The target is the LexA repressor DNA-binding domain-containing protein from Peptoclostridium litorale.

Target sequence: MADDVKEYEITSLESQMLEYIRECQQVYCCSPTQREIGCRVDRCVSIVNRHLKKLENAGILKLRGVRRIEVVSASGDRKIRND

Starting binder sequence: MSKEEKEVLDKIMIIEEKAKSRKEGKKNAKKFLKENPEDKEILIRIYKKYIKEGIEIDDENNKLILEDLKDPVEEIIAQQ

The predicted pose of the binder on its target:
């Protein structure tokens, strides 16, 4: 978890989304699509998109393109590929 | 997209956000539209304008909302 994002309260849904994104990075070396996240968390893609943008606005992740979601973490920056 | 149109989509998004699953969200949205015929008529107008007539939507999230709502709205229209 990023220590500098204490002001934004991550919801349970958002936590599940982040867990899946990290899992896909570990297993497949890429991020899931927004639709794949929706399937994993049982939500419409419009809901997933809204929450990903909230997390980006809070500085928790960066949406860099299809299958390119960067999770920003002070403690985990070395595990995320630097581009 | 007009302010009135955005407000109806926002109401539906709030309902689906509160749900615990995709199926529950769709069920609750259908119930809301049945109970609120004014919002239902606005949603049908949105469908005709942006899906049937193909007028462009420049907001990504609103495009996704309408894609998610296409089949439910077609069911509503067919029942009328």
């Amino acid at each position: 978890m990023a220590d500098d994002v204490k002001e934004y309260e991550i919801t349970s849904l958002e936590s599940q989304m982040l867990e899946y994104i990290r899992e896909c990075q570990q297993v497949y070396c890429c991020s899931p699509t927004q639709r794949e996240i929706g399937c994993r968390v049982d939500r419409c893609v419009s809901i997933v998109n809204r929450h990903l943008k909230k997390l980006e606005n809070a500085g928790i992740l960066k949406l860099r393109g299809v299958r390119r979601i960067e999770v920003v973490s002070a403690s985990g920056d070395r595990k995320i590929r630097n581009d | 997209m007009s302010k009135e149109e955005k407000e109806v989509l926002d109401k539906i998004m709030i309902i689906e956000e509160k749900a615990k699953s995709r199926k529950e969200g769709k069920k609750n949205a259908k119930k809301f539209l049945k109970e609120n015929p004014e919002d239902k008529e606005i949603l049908i107008r949105i469908y005709k304008k942006y899906i049937k007539e193909g007028i462009e939507i420049d907001d990504e999230n609103n495009k996704l909302i309408l894609e998610d709502l296409k089949d439910p709205v077609e069911e509503i229209i067919a029942q009328q």

Every structure and every verdict on binding here comes from computation, with nothing measured in an experiment.

The first candidate makes two mutations in the binder's helix 1, p.Met13Trp and p.Glu17Gly, and comes out behind the starting design in the prediction. Trp13 lies against the same target residues as methionine: Ser46, Ile47 and Arg50. Gly17, however, gives up the glutamate's hydrogen bond and packing with the target's His51 and only grazes Ile47. That loss is a plausible cause, though the bulky tryptophan could contribute. The starting design remains the incumbent.

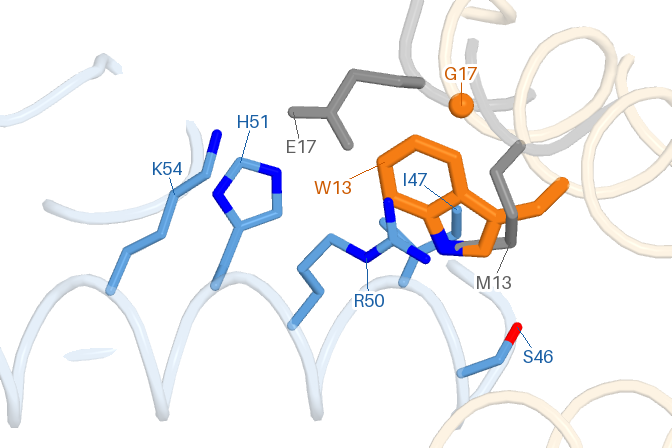
Mutations p.Met13Trp and p.Glu17Gly near target Ser46, Ile47, Arg50 and His51, with old side chains gray, new ones orange and target residues blue. Each close-up shows one of several predicted models, with close polar atoms joined by dashes; some don't hold up in repeat predictions, and the text doesn't count them.

Combining p.Lys20Leu, in the loop after helix 1, with p.Asp68Met, in helix 4, is predicted to be strongly deleterious. No reliable binding pose emerges. In the incumbent, Lys20 holds the target's Arg43 through its backbone, which leucine could also do. Asp68 packs against target Cys44 and hydrogen-bonds to both the backbone and side chain of Ser46. Methionine cannot replace that carboxylate, making it the likelier culprit.

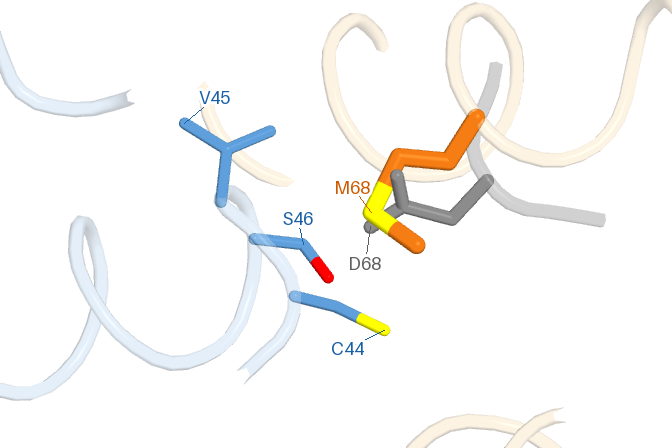
Mutation p.Asp68Met beside target Cys44, Val45 and Ser46.

On its own, p.Asp10Glu in helix 1 is predicted to be beneficial. Aspartate hardly reaches the target's Arg50, whereas glutamate, one methylene longer, forms a salt bridge with it. The binder's Asn61 also gains packing against that arginine. The extra reach seems to put the same charge to better use, and this candidate becomes the incumbent.

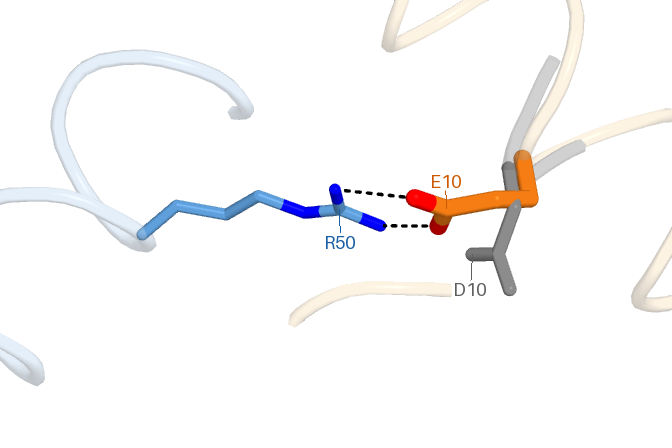
Mutation p.Asp10Glu beside target Arg50.

With p.Asn61Thr in helix 4, the design falls behind in the prediction. Asparagine hydrogen-bonds to the target's Asn49, Arg50 and Ser46 backbone, while the shorter threonine keeps only the bond to Asn49. The binder's Leu64 also loses touch with target Val45. Binder Glu16 picks up packing on Ile47, apparently too little to make up for the thinner polar network.

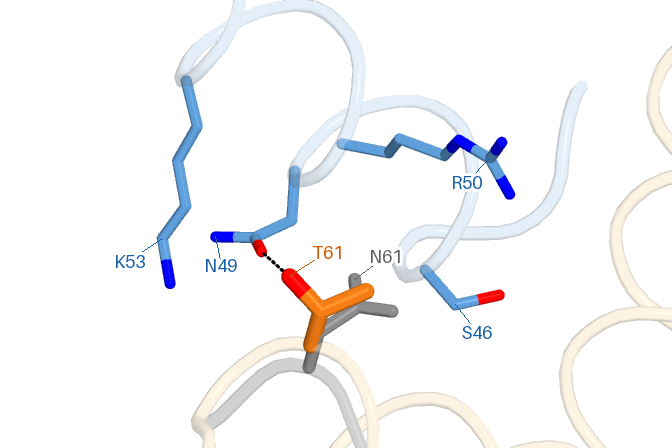
Mutation p.Asn61Thr among target Ser46, Asn49, Arg50 and Lys53.

The next candidate joins p.Arg22Val in helix 2, p.Asp58Glu in a loop and p.Asn61Thr, and the set is predicted to be deleterious. Val22 preserves the arginine's contacts with the target's Asp42–Cys44 loop, and position 58 has no lasting contact in either form. Thr61 bonds to target Asn49 and Lys53 but again lets go of Ser46 and Arg50. Meanwhile, binder Met13 slips off Ser46 and Ile47, and Asp68 loses its bond to the Ser46 backbone. A loosened grip around Ser46 may explain the result.

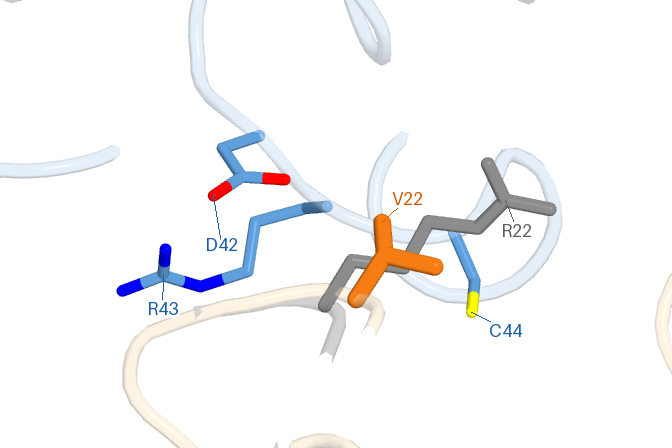
Mutation p.Arg22Val against target Asp42, Arg43 and Cys44.

Taken alone, p.Arg22Val is predicted to be neutral. Valine retains the backbone-to-backbone hydrogen bond with target Asp42, adds another from its backbone to that residue, and still packs along Asp42, Arg43 and Cys44. The position seems to work mainly through its main chain, with little need for arginine's length or charge. The incumbent is unchanged.

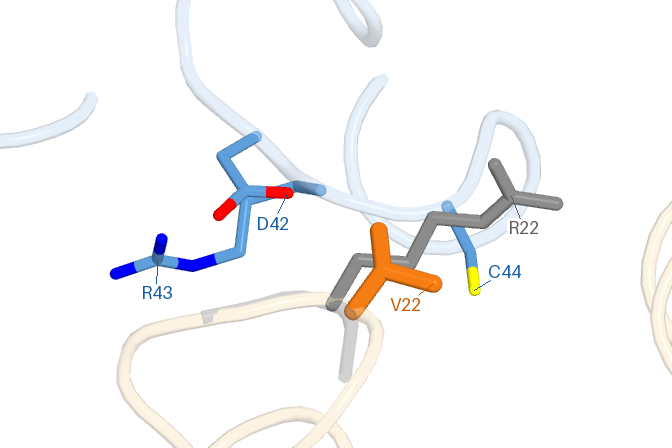
Mutation p.Arg22Val with target Asp42, Arg43 and Cys44.

The loop mutation p.Ser21Pro comes out behind in the prediction. Neither serine nor proline does more than brush the target, but their neighbors change. Binder Ala19 and Lys20 lose their backbone hydrogen bonds to target Arg43, and Arg22 trades its main-chain pairing with Asp42 for other bonds. Proline's ring restricts the backbone, and probably bends this loop away from the shape that fits.

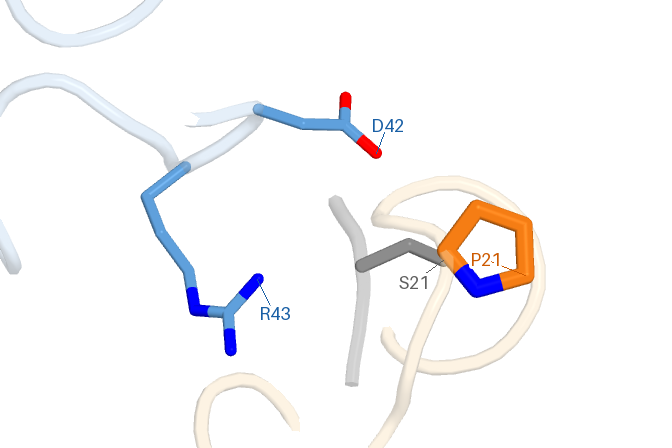
Mutation p.Ser21Pro near target Asp42 and Arg43.

For p.Glu17Arg together with p.Arg22Pro, the predicted effect is severely deleterious. The binder no longer settles into a credible pose. Arg17 would replace the partner of target His51 with a positive charge near Arg50, and Pro22 has no amide hydrogen to offer in a backbone pairing with Asp42. Either could do harm, and this candidate cannot separate them.

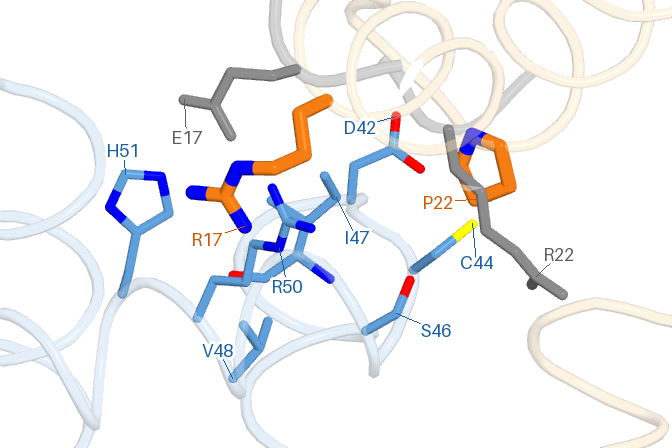
Mutations p.Arg22Pro and p.Glu17Arg, laid onto the earlier design's pose, near target Asp42, Cys44, Ile47, Arg50 and His51.

A candidate carrying p.Glu16Leu in helix 1, p.Arg22Val and p.Asn61Thr comes out ahead in the prediction. Where Glu16 only skims the target's Cys44 and Ile47, leucine packs against both, a good chemical match for those nonpolar side chains. Val22 holds the target loop as before, and Thr61 bonds to Asn49 and Lys53. Binder Asp68 gains a bond to the Val45 backbone and Glu17 gains packing on Ile47, although Glu10 loses its salt bridge. Since Val22 alone is neutral and Thr61 alone deleterious in the predictions, Leu16 is the likeliest source of the gain, though it is never tested singly. All three mutations pass into the new incumbent.

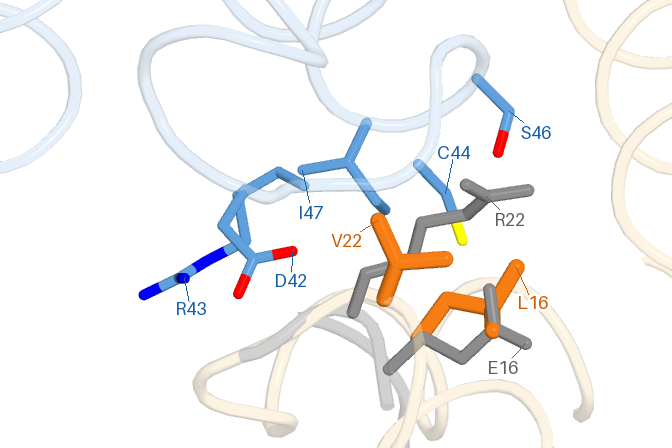
Mutations p.Arg22Val and p.Glu16Leu against target Asp42, Arg43, Cys44 and Ile47.

Pairing p.Met13Leu in helix 1 with p.Leu64Phe in helix 4 is predicted to be beneficial. Leu13 covers target Ser46, Ile47 and Arg50 just as methionine does. Phe64 keeps the leucine's packing on Val45, Ser46 and Asn49 and extends to Gln34. The broader ring offers the more visible explanation, but the less flexible side chain at 13 may help too. Both are carried forward.

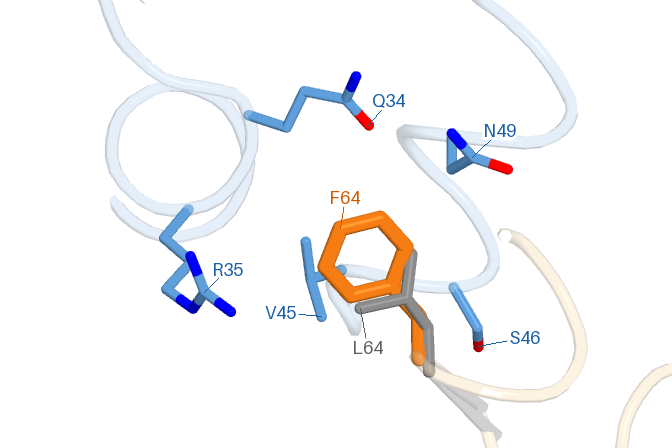
Mutation p.Leu64Phe among target Gln34, Val45, Ser46 and Asn49.

Three aspartates arrive together, p.Ile14Asp and p.Glu17Asp in helix 1 and p.Asn62Asp in helix 4, with a neutral predicted result. Asp14 forms a salt bridge with target Arg50, where isoleucine has no steady contact. Asp17 bridges to Arg50 too while keeping Ile47 and His51, and binder Glu10 regains its own bridge. Position 62 stays out of the interface, and binder Glu60 loses packing on Asn49. The contacts do not explain the lack of gain, though acids crowding one arginine may bring diminishing returns. The incumbent stays.

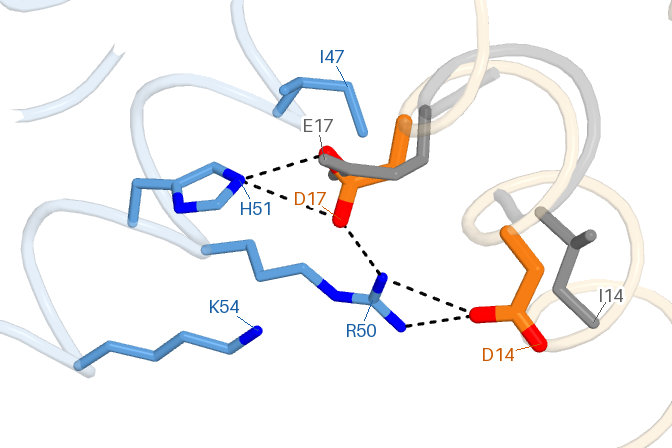
Mutations p.Glu17Asp and p.Ile14Asp near target Ile47, Arg50 and His51.

Introducing p.Ser21Trp in the loop and p.Glu60Tyr in helix 4 puts the design far behind in the prediction. Trp21 gains packing on target Asp42, and binder Asp59 finds a salt bridge with Lys53. Tyr60, however, makes only glancing contact with Asn49, which the glutamate both hydrogen-bonds to and packs against. That loss may matter, but the contacts do not fully account for so large a drop.

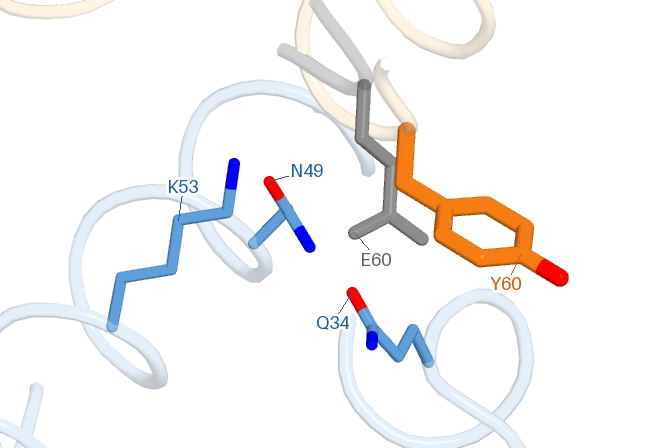
Mutation p.Glu60Tyr near target Gln34, Asn49 and Lys53.

The prediction shows essentially no change for p.Val22Lys with the loop mutation p.Ile55Phe. Lys22 keeps the main-chain pairing with target Asp42 and the packing on Arg43 and Cys44, while shedding valine's other contacts with Asp42. Position 55 engages the target in neither form. This again suggests that the backbone matters most at 22. Neither mutation is kept.

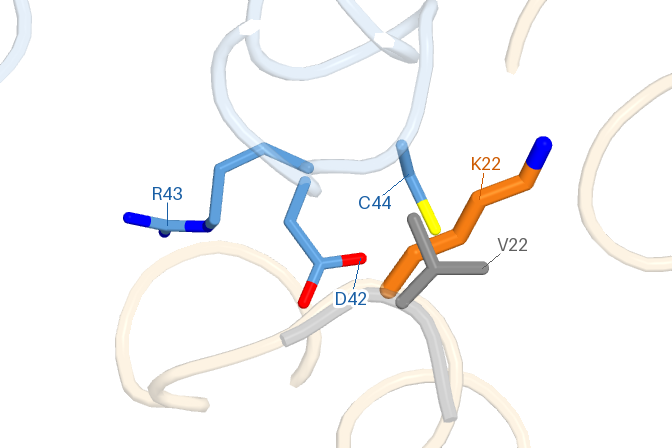
Mutation p.Val22Lys beside target Asp42, Arg43 and Cys44.

Together, p.Leu13Tyr and p.Asp68Ile are predicted to be highly deleterious. No dependable pose is found. Tyrosine would have to fit where leucine meets target Ser46, Ile47 and Arg50, although the larger tryptophan kept those contacts earlier. Isoleucine cannot accept the hydrogen bonds that Asp68 takes from Val45 and Ser46, so suspicion falls mainly on position 68.

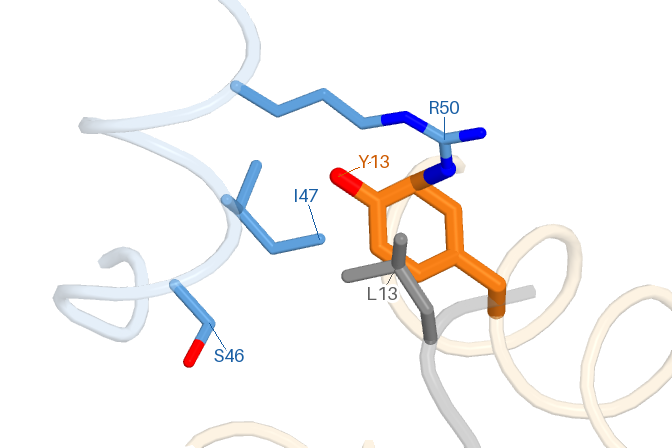
Mutation p.Leu13Tyr near target Ser46, Ile47 and Arg50.

The single mutation p.Asp68Asn comes out far behind in the prediction. Although asparagine is nearly the same size as aspartate, it too leaves the binder without a reliable pose. The incumbent's carboxylate meets the backbone of target Val45 and Ser46 at the start of a helix, where exposed amide groups and the helix dipole favor a negative charge. Asparagine removes that charge and turns an acceptor into a donor. A need for the carboxylate would also fit the methionine and isoleucine results.

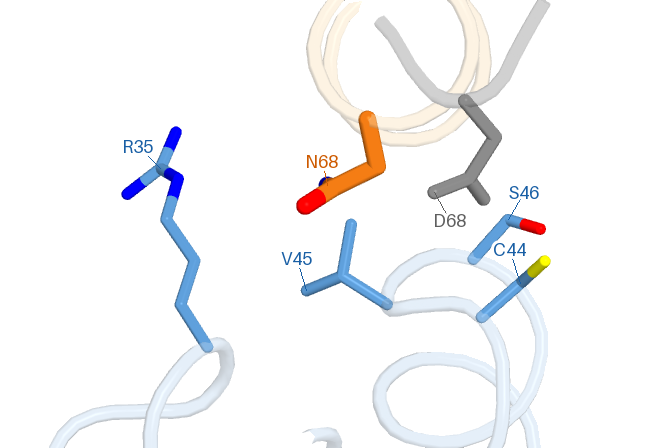
Mutation p.Asp68Asn, laid onto the earlier design's pose, near target Arg35, Cys44, Val45 and Ser46.

By itself, p.Glu17Arg is predicted to be deleterious. The glutamate's packing on target Ile47 and His51 disappears, along with its hydrogen bond to His51, and the new positive charge sits close to Arg50. Lost contacts and repulsion probably both contribute. A pose survives here, hinting that Pro22 added to the earlier collapse, although the background differs.

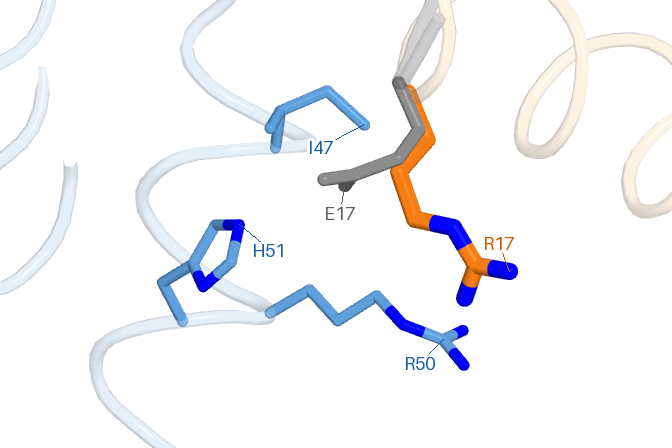
Mutation p.Glu17Arg near target Ile47, Arg50 and His51.

When p.Leu13Thr accompanies p.Glu17Arg, the candidate again trails the incumbent in the prediction. Arg17 still faces target Arg50, and the small, polar Thr13 only grazes Ile47 and Arg50, losing leucine's packing. Elsewhere, binder Lys26 leaves Cys44 and Glu60 leaves Asn49. Because Arg17 is already unfavorable alone, the threonine's share is uncertain.

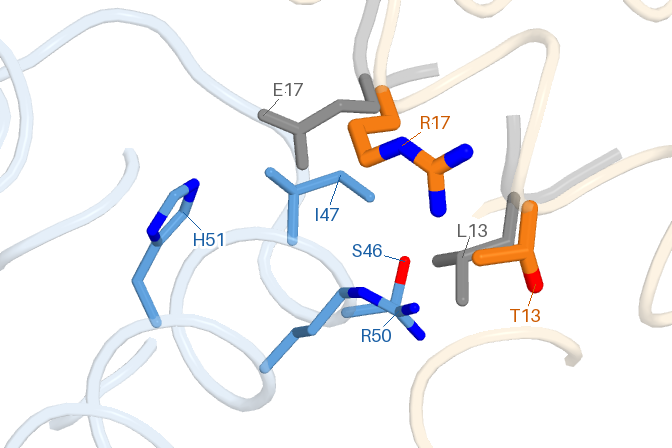
Mutations p.Glu17Arg and p.Leu13Thr near target Ser46, Ile47, Arg50 and His51.

Combining p.Glu17His with p.Phe64Met and p.Glu67Gln, the latter two in helix 4, is predicted to be strongly deleterious. His17 keeps target Ile47 but loses His51. Met64 covers Val45, Ser46 and Asn49 without reaching Gln34. Gln67 reduces a salt bridge with Arg35 to a hydrogen bond. The losses may add up, and none can be singled out.

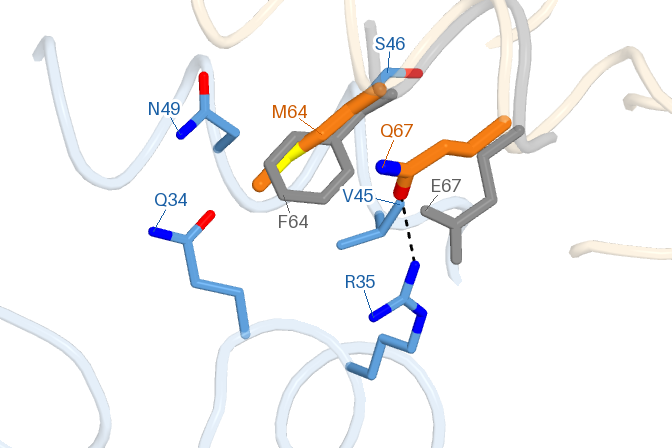
Mutations p.Phe64Met and p.Glu67Gln among target Gln34, Arg35, Val45, Ser46 and Asn49.

The best design overall is therefore the incumbent carrying p.Asp10Glu, p.Met13Leu, p.Glu16Leu, p.Arg22Val, p.Asn61Thr and p.Leu64Phe. It comes out far ahead of the start in the prediction, with a confidently modelled interface.

Final binder sequence: MSKEEKEVLEKILIILEKAKSVKEGKKNAKKFLKENPEDKEILIRIYKKYIKEGIEIDDETNKFILEDLKDPVEEIIAQQ

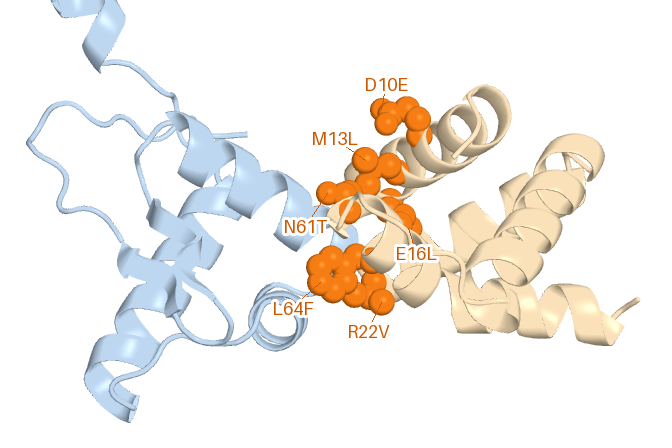
The whole final complex, with the target pale blue, the binder pale orange and side chains that differ from the start as orange spheres.

For this target, the predictions favor above all an aspartate at binder position 68, bonded to the start of the target helix at Val45 and Ser46. Around it they favor nonpolar packing: leucines at binder positions 13 and 16 over Ile47 and its neighbors, Ile65 against Ser46, and a phenylalanine at 64 reaching from Val45 to Gln34. The favored rim is acidic, with binder Glu17 on His51, Glu60 on Asn49 and Glu67 on Arg35. Glu10 helps the prediction when introduced, though its bridge to Arg50 does not persist, and Thr61 is retained without evidence that it beats asparagine.

Binder positions 19, 20 and 22 hold the target's Asp42 and Arg43 largely through backbone hydrogen bonds, and arginine, valine and lysine all serve at 22. The predictions argue against proline in that stretch, a positive charge at 17 beside Arg50, and giving up the carboxylate at 68, even for asparagine. Piling more acids onto Arg50 brings no predicted gain.